# Side-chain requirements of a nanobody against a fungal glutaredoxin-like protein

The site on this glutaredoxin-like protein from Glomeromycetes poses a mixed chemical problem. A loop bearing nonpolar side chains lies beside a helix rich in acidic and basic residues, so a binder must cover a greasy patch while satisfying the charges around it. All structures and effects on binding described here come from computation, not measurement.

Target sequence: MSTPSMRRILLTLFTSKSCSLCVDAKNVIGHIPFDFEQKDVKAPENLNWFEMYKYDIPVLHLNDQFILKHRIEQDELEKILRKFKETGIVDQKK

Starting nanobody (VHH) sequence: QVQLVESGGGLVQPGGSLRLSCAASGFTLSNYVTSWVRQAPGEGFEWVSSISNSGVIFDGDSAKGRFTTSRDDAKNTLYLQMSNLQPEDTGVYYCATRQGRGGGHGSASWGQGTQVTVSS

In silico complex, binder last:
């Protein structure tokens, strides 16, 4: 049995419908080799996320930790992902 | 028509090296994310490595320290340089490119694969 990966990547994109920046973020993620989950912040089960992120959409988490918001740039995402794979550190942008 | 053709596989002794190539036609390889994936006999697919459209490389656990992925944009070709090969590296190696939208929803194009056999 092969050894499982020690640094699993789970991306979560917080979105809403009719969001052009969210479309742009999905296109960025489509050019890197990792899948993502989506959470619609306007869905009833996501009221906590709506209250937290309503002015920041889209928001992207890596392994349940905030990394990027609003205008998600591929070069910044790639740097964060490379650092995480190499070190295990989630470099949260300030 | 979109095509990916892998080559460079073969029989090699443990500790040996091979360079695999994946020649793309009908599309520009650097516009997409492209991956090396392998399948051992009777096993599922295992991710080996990927290169983003911008050229950033992500390695799977099996590639760590032994395999190098590169892309030659002028030749529209992806490479996998494998070193220190071991019997567990035996399998069919495929290149695959995702041409759909982000989030993994979209069709992937796969090559036919190239056989790598590591045996003494």
């Amino acid at each position: 049995m092969s050894t499982p990966s020690m640094r699993r990547i789970l991306l979560t994109l917080f979105t809403s419908k009719s969001c052009s920046l969210c479309v742009d973020a999905k296109n960025v993620i489509g050019h890197i080799p990792f899948d993502f989950e989506q959470k619609d912040v306007k869905a009833p089960e996501n009221l906590n996320w709506f209250e937290m992120y309503k002015y920041d959409i889209p928001v992207l988490h890596l392994n349940d930790q905030f990394i990027l918001k609003h205008r998600i740039e591929q070069d910044e995402l790639e740097k964060i992902l490379r650092k995480f794979k190499e070190t295990g550190i989630v470099d949260q942008k300030k | 028509q979109v095509q990916l053709v892998e080559s460079g596989g073969g029989l090699v002794q443990p500790g040996g090296s091979l360079r695999l190539s994946c020649a793309a036609s009908g599309f520009t390889l650097s516009n997409y994310v492209t991956s090396w994936v392998r399948q051992a006999p009777g096993e599922g697919f295992e991710w080996v490595s990927s290169i983003s459209n911008s050229g950033v490389i992500f390695d799977g656990d099996s590639a760590k320290g032994r395999f190098t992925t590169s892309r030659d944009d002028a030749k529209n070709t992806l490479y996998l340089q494998m070193s220190n090969l071991q019997p567990e590296d035996t399998g069919v190696y495929y290149c695959a490119t995702r041409q759909g939208r982000g989030g993994g929803h979209g069709s992937a194009s796969w090559g036919q694969g190239t056989q790598v056999t590591v045996s003494s």

Numbering is sequential along each chain and follows no antibody scheme. Initially, binder V33, W47, S50, S52 and F58 cover the target's I32–P33–F34 loop, while CDR2 also meets Q74, E78, L81, R82 and K85 on the target helix. From CDR3, R98 reaches target I32 and D35, and R101 hydrogen-bonds to target N27. Every mutation is in the binder, and each mutant is built on and compared with the incumbent, the best design so far.

## 1. S54N and G102E

S54N with G102E is predicted to weaken binding greatly, leaving no reliable placement. In CDR2, S54 hydrogen-bonds to target E78, while G102 in CDR3 grazes target K26, I29, G30 and F36. Asparagine may disturb that bond, or glutamate may crowd the surface.

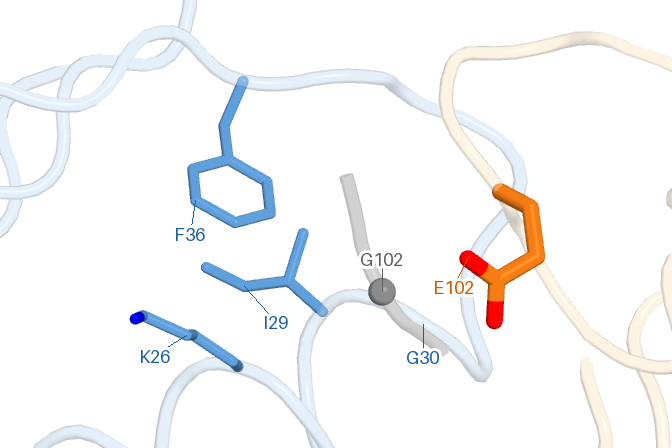
G102E, overlaid on the earlier pose, near target K26, I29, G30 and F36, with the old side chain gray, the new orange and target residues blue. Each close-up shows one of several predicted models, with close polar atoms joined by dashes; only those that persist from model to model count as bonds in the text.

## 2. S52T and G102S

Together, S52T and G102S are predicted to strengthen binding, and both enter the incumbent. T52 keeps serine's packing against target I32 and hydrogen bond to E78, and its added methyl may steady CDR2. S102 only brushes target K26 and F36, and binder N53 loses a backbone hydrogen bond to target H31, so the contacts do not readily explain the gain.

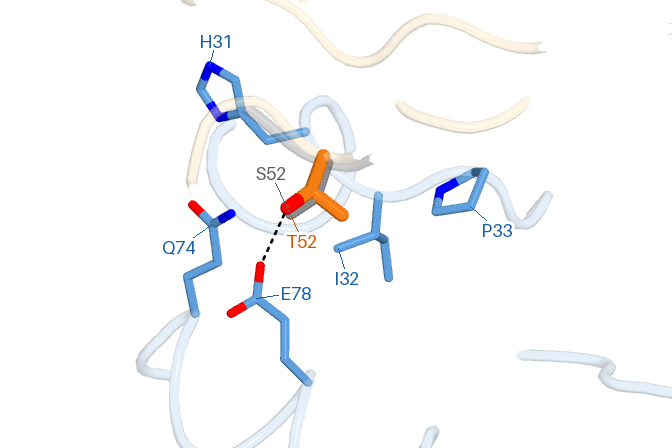
S52T among target H31, I32, P33, Q74 and E78.

## 3. S35R and F58D

Combining S35R and F58D is predicted to weaken binding severely, and the complex becomes uncertain. Binder F58 bridges target P33, F34, L81 and R82, where aspartate would replace an aromatic ring with a charge that is costly to bury. Arginine may also fit poorly where S35 in CDR1 skims target P33.

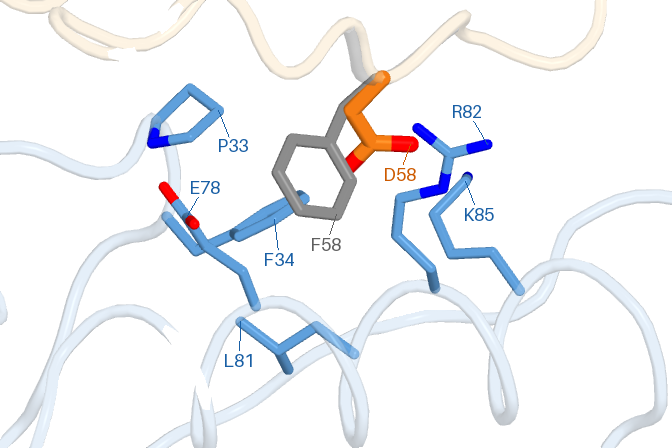
F58D, overlaid on the earlier pose, with target P33, F34, E78, L81, R82 and K85.

## 4. T52H

T52H alone is predicted to weaken binding sharply, with no dependable docking. The imidazole is probably too large for the space where threonine meets target I32 and offers its hydroxyl to E78.

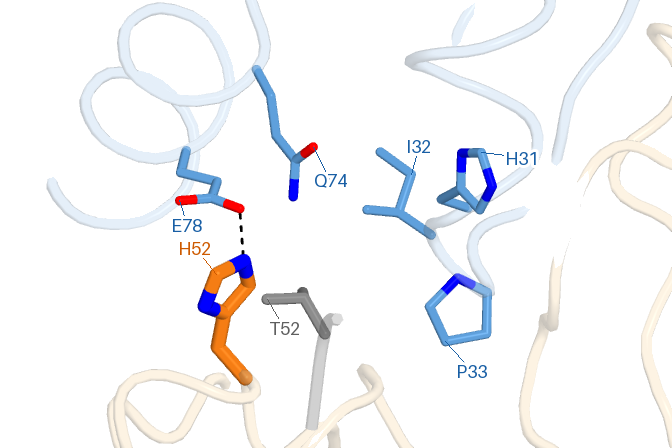
T52H among target H31, I32, P33, Q74 and E78.

## 5. V56K and G104F

V56K plus G104F is predicted to weaken binding greatly, leaving the orientation unresolved. V56 in CDR2 rests against target E78 and R82, and G104 in CDR3 grazes target F36. Lysine could repel the arginine, or phenylalanine could distort CDR3.

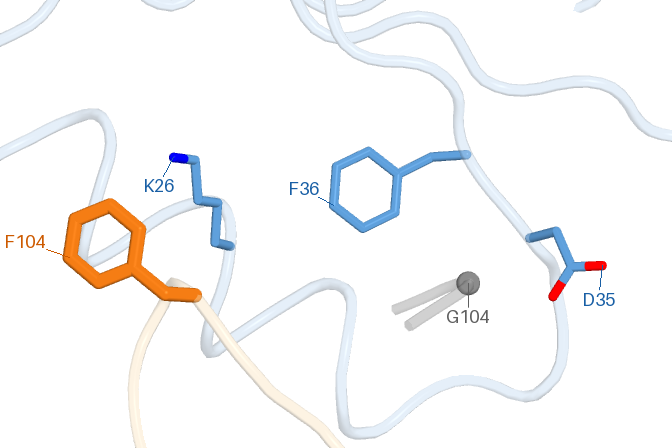
G104F, overlaid on the earlier pose, near target K26, D35 and F36.

## 6. V33I

V33I is predicted to weaken binding markedly. Both side chains at this CDR1 position contact target H31, I32 and P33, and binder W47 even gains contact with target P33. The contacts leave the loss unexplained, although the extra carbon may strain a close fit.

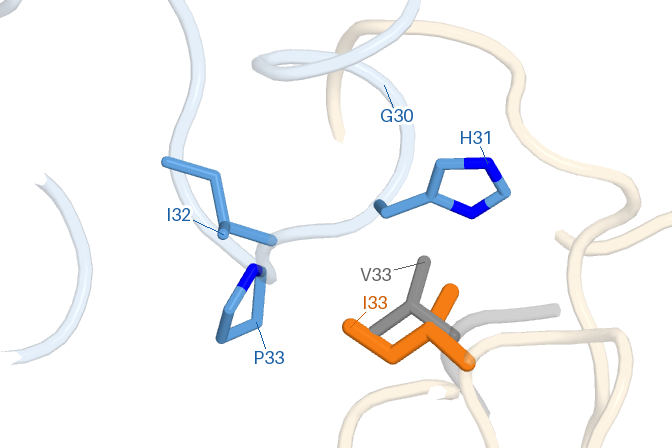
V33I beside target G30, H31, I32 and P33.

## 7. T52S and R101Q

The reversion T52S, paired with R101Q, is predicted to weaken binding. Serine keeps the hydrogen bond to target E78 but loses packing against I32. In CDR3, light contact with target K26, N27 and G30 shrinks to N27 alone. Either change could contribute.

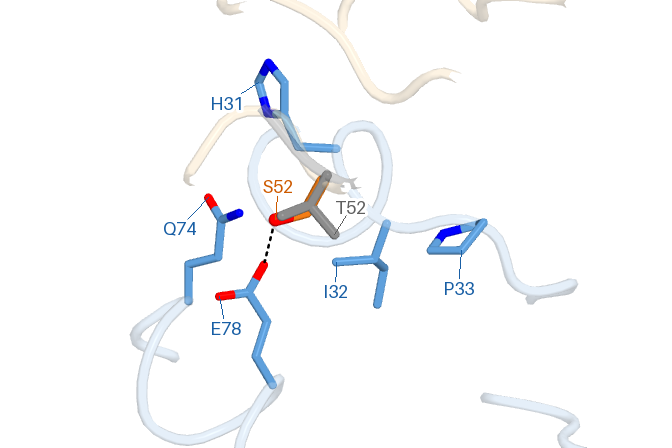
T52S among target H31, I32, P33, Q74 and E78.

## 8. S35P and F58Y

Introducing S35P and F58Y is predicted to weaken binding drastically, and no trustworthy complex emerges. Tyrosine may force a hydroxyl into the patch formed by target P33, F34, L81 and R82. Alternatively, proline may deform the binder strand near target P33.

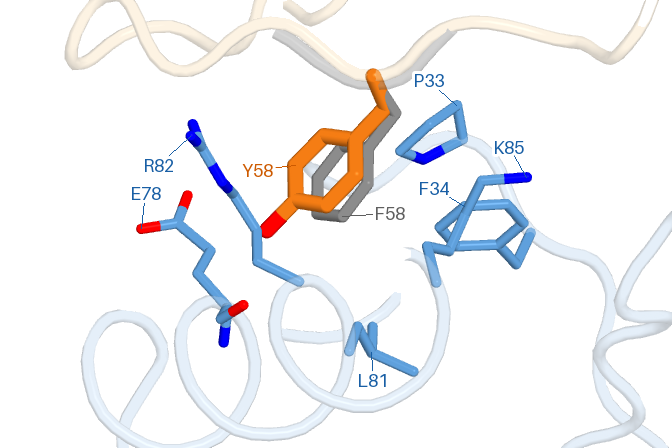
F58Y, overlaid on the earlier pose, with target P33, F34, E78, L81, R82 and K85.

## 9. V33G and S102G

V33G with S102G is predicted to weaken binding greatly, and the binder cannot be placed reliably. G33 has no side chain to cover target H31, I32 and P33. This seems the likelier cause, since S102 only skims target K26 and F36, and the starting design accommodates G102.

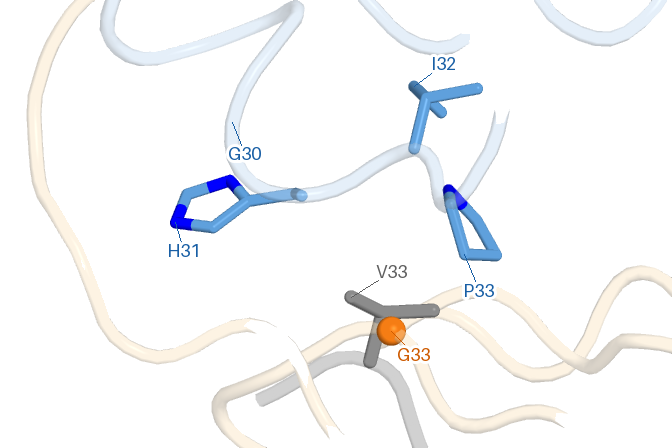
V33G beside target G30, H31, I32 and P33.

## 10. S54N and V56I

S54N and V56I are together predicted to weaken binding severely, with no clear binding mode. Both positions face target E78, and V56 also meets target R82. The recurrence of S54N from mutant 1 casts suspicion on asparagine, but isoleucine could also crowd the helix.

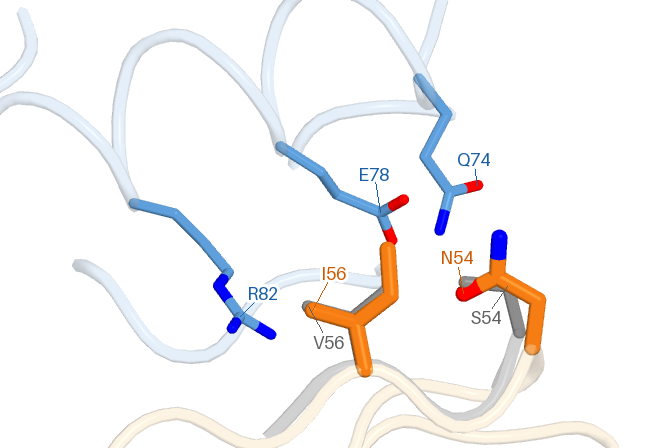
V56I and S54N, overlaid on the earlier pose, near target Q74, E78 and R82.

## 11. R101N and G104Y

R101N with G104Y leaves predicted binding about the same, so the incumbent stays. Glancing contacts become firmer, N101 against target N27 and Y104 against target F36, and binder I57 gains a backbone hydrogen bond to target R82. However, binder V33 and T52 lose their packing against target I32, perhaps cancelling those gains.

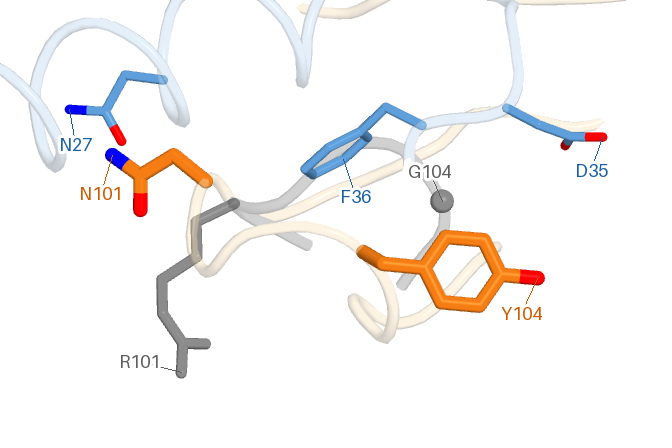
R101N and G104Y with target N27, D35 and F36.

## 12. S54R

S54R is predicted to strengthen binding and is carried forward. The hydrogen bond to target E78 becomes a salt bridge, and the longer side chain lies along target Q74, D75 and E78. Arginine's reach and positive charge appear to suit this acidic stretch of helix.

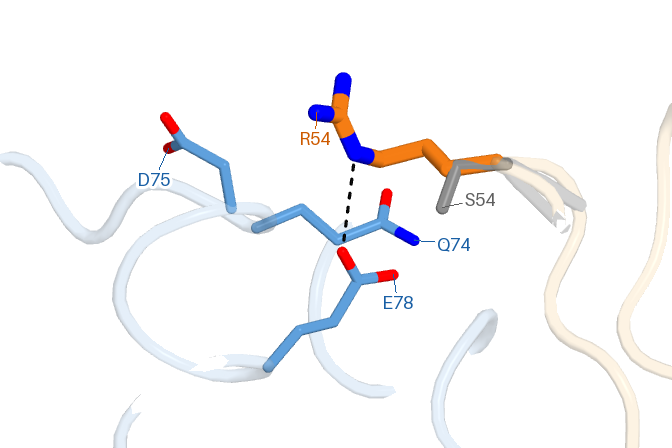
S54R against target Q74, D75 and E78.

## 13. R101S and A108D

The CDR3 pair R101S and A108D is predicted to strengthen binding, and both join the incumbent. Whereas R101 by now has no persistent contact, S101 brushes target K26, N27, G30 and F36. Position 108 has no stable contact before or after, but binder R98 gains packing against target G30. The loop may settle more favorably, though neither mutation can be credited alone.

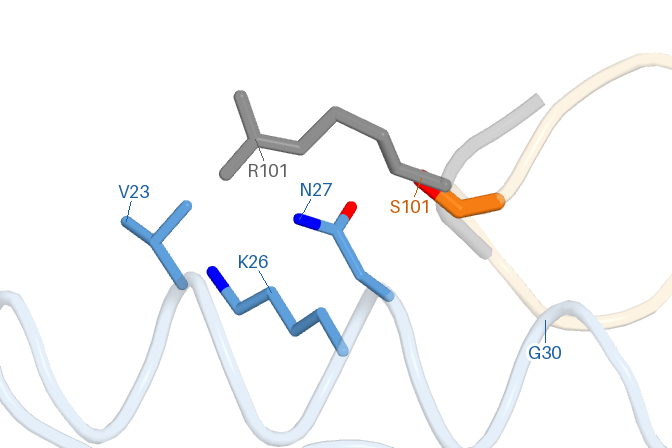
R101S near target V23, K26, N27 and G30.

## 14. V56Y

V56Y is predicted to weaken binding sharply. Tyrosine retains packing against target E78 and R82 and adds a hydrogen bond to the latter, while binder H105 gains contact with target D35. These additions do not explain the loss, though the ring's bulk may impose strain.

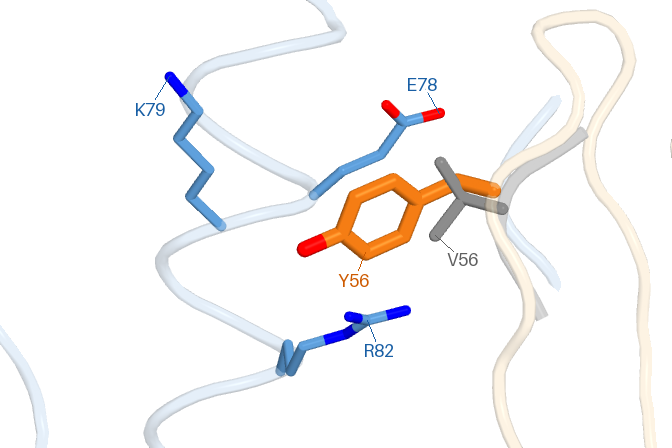
V56Y against target E78, K79 and R82.

## 15. R98T

R98T is predicted to weaken binding. Binder R98 hydrogen-bonds to the backbone of target I29 and I32 and rests against G30. Threonine keeps none of these contacts, presumably because it is too short.

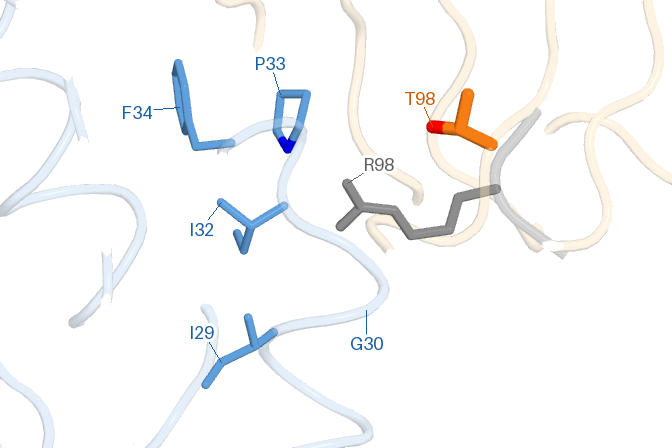
R98T with target I29, G30, I32, P33 and F34.

## 16. V33A

The V33A mutation is predicted to weaken binding. Alanine still meets target H31 and P33 but no longer reaches I32, suggesting that valine's methyl groups fill useful space.

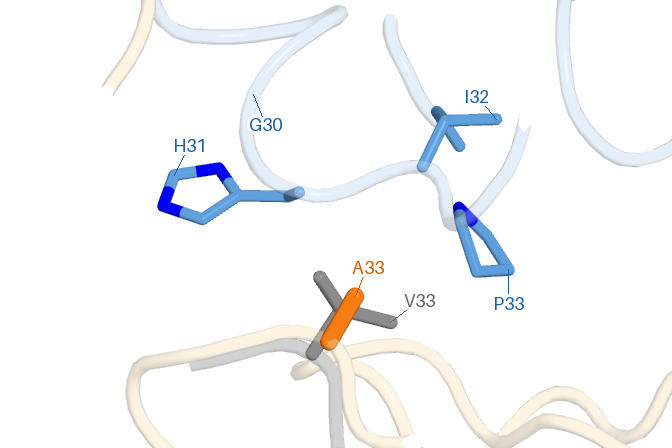
V33A beside target G30, H31, I32 and P33.

## 17. S35K and D59N

Pairing S35K with D59N is predicted to weaken binding. Position 35 loses its faint contact with target P33, and at position 59 in CDR2 a backbone hydrogen bond to target K85 fades to a glancing touch. Both mutations make the binder more positive, which may disfavor its approach to that lysine.

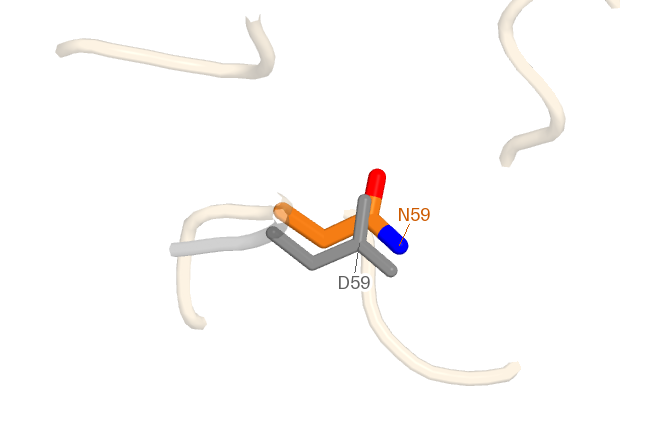
D59N, with no target residue near enough to be drawn.

## 18. G104V

G104V is predicted to leave binding essentially unchanged and is not retained. Glycine skims target F34, D35 and F36, and valine only F36, consistent with a peripheral position.

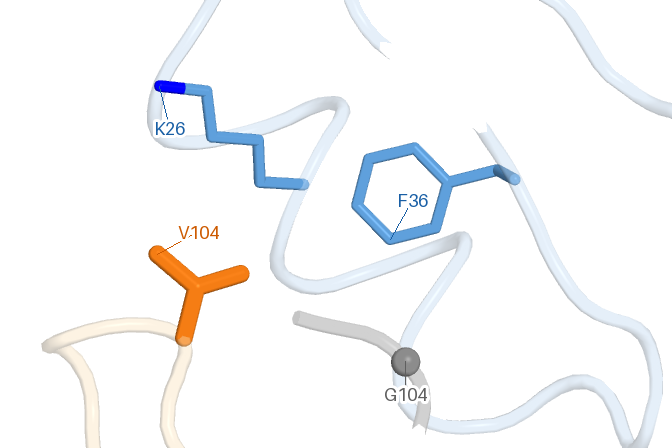
G104V near target K26 and F36, with the old binder overlaid on the new pose.

## 19. V33I and D59W

V33I combined with D59W is predicted to weaken binding. I33 keeps contact with target H31, I32 and P33, while W59 retains the backbone bond to target K85 and adds packing against R82. Binder W47 gains contact with target P33, and binder R98 trades packing against target G30 for a hydrogen bond to its backbone. These contacts offer no clear cause, but mutant 6 points toward V33I.

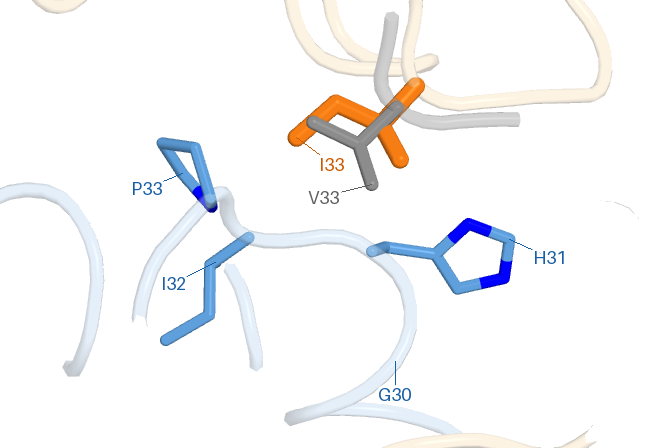
V33I with target G30, H31, I32 and P33.

## What this target wants from a binder

The best design is mutant 13, which carries S52T, S54R, R101S, G102S and A108D. It has a confidently modelled interface and is predicted to bind far more strongly than the starting nanobody.

Final sequence: QVQLVESGGGLVQPGGSLRLSCAASGFTLSNYVTSWVRQAPGEGFEWVSSITNRGVIFDGDSAKGRFTTSRDDAKNTLYLQMSNLQPEDTGVYYCATRQGSSGGHGSDSWGQGTQVTVSS

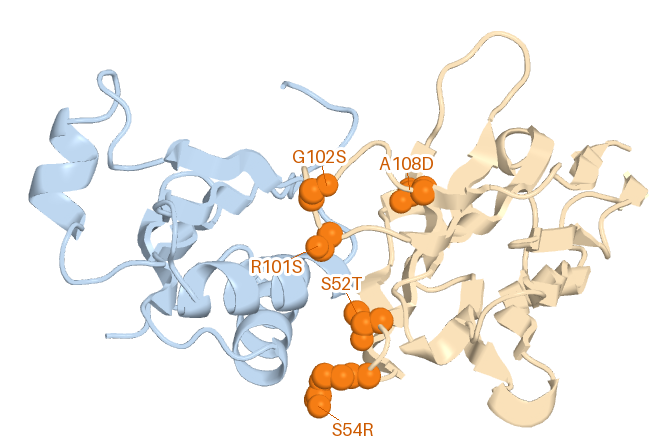
The final complex, with the target pale blue, the binder pale orange and side chains that differ from the start as orange spheres.

The predictions favor closely fitted nonpolar cover for the target's I32–P33–F34 loop. At binder position 33, valine outperforms both the smaller alanine and the larger isoleucine. Binder F58, supported by W47 and S50, links that loop to the helix and seems worth keeping, although its replacements appear only alongside mutations of S35.

Around this patch, the favored binder residues are a small hydroxyl-bearing side chain at 52, apparently best as threonine, and arginine at 54, both engaging target E78. Compact V56 lies against the helix, the backbone at binder positions 57 and 59 bonds to target R82 and K85, and the long binder R98 reaches the target's backbone. The CDR3 edge is more permissive, with serines accommodated at 101 and 102 and no clear benefit from enlarging G104.

The predictions argue against rings at 52 or 56, resizing V33 and shortening R98. Paired mutants also suggest, less conclusively, avoiding asparagine at 54 and charge or proline at 35. Added contacts alone are a poor guide, since several mutants gain them while predicted binding weakens.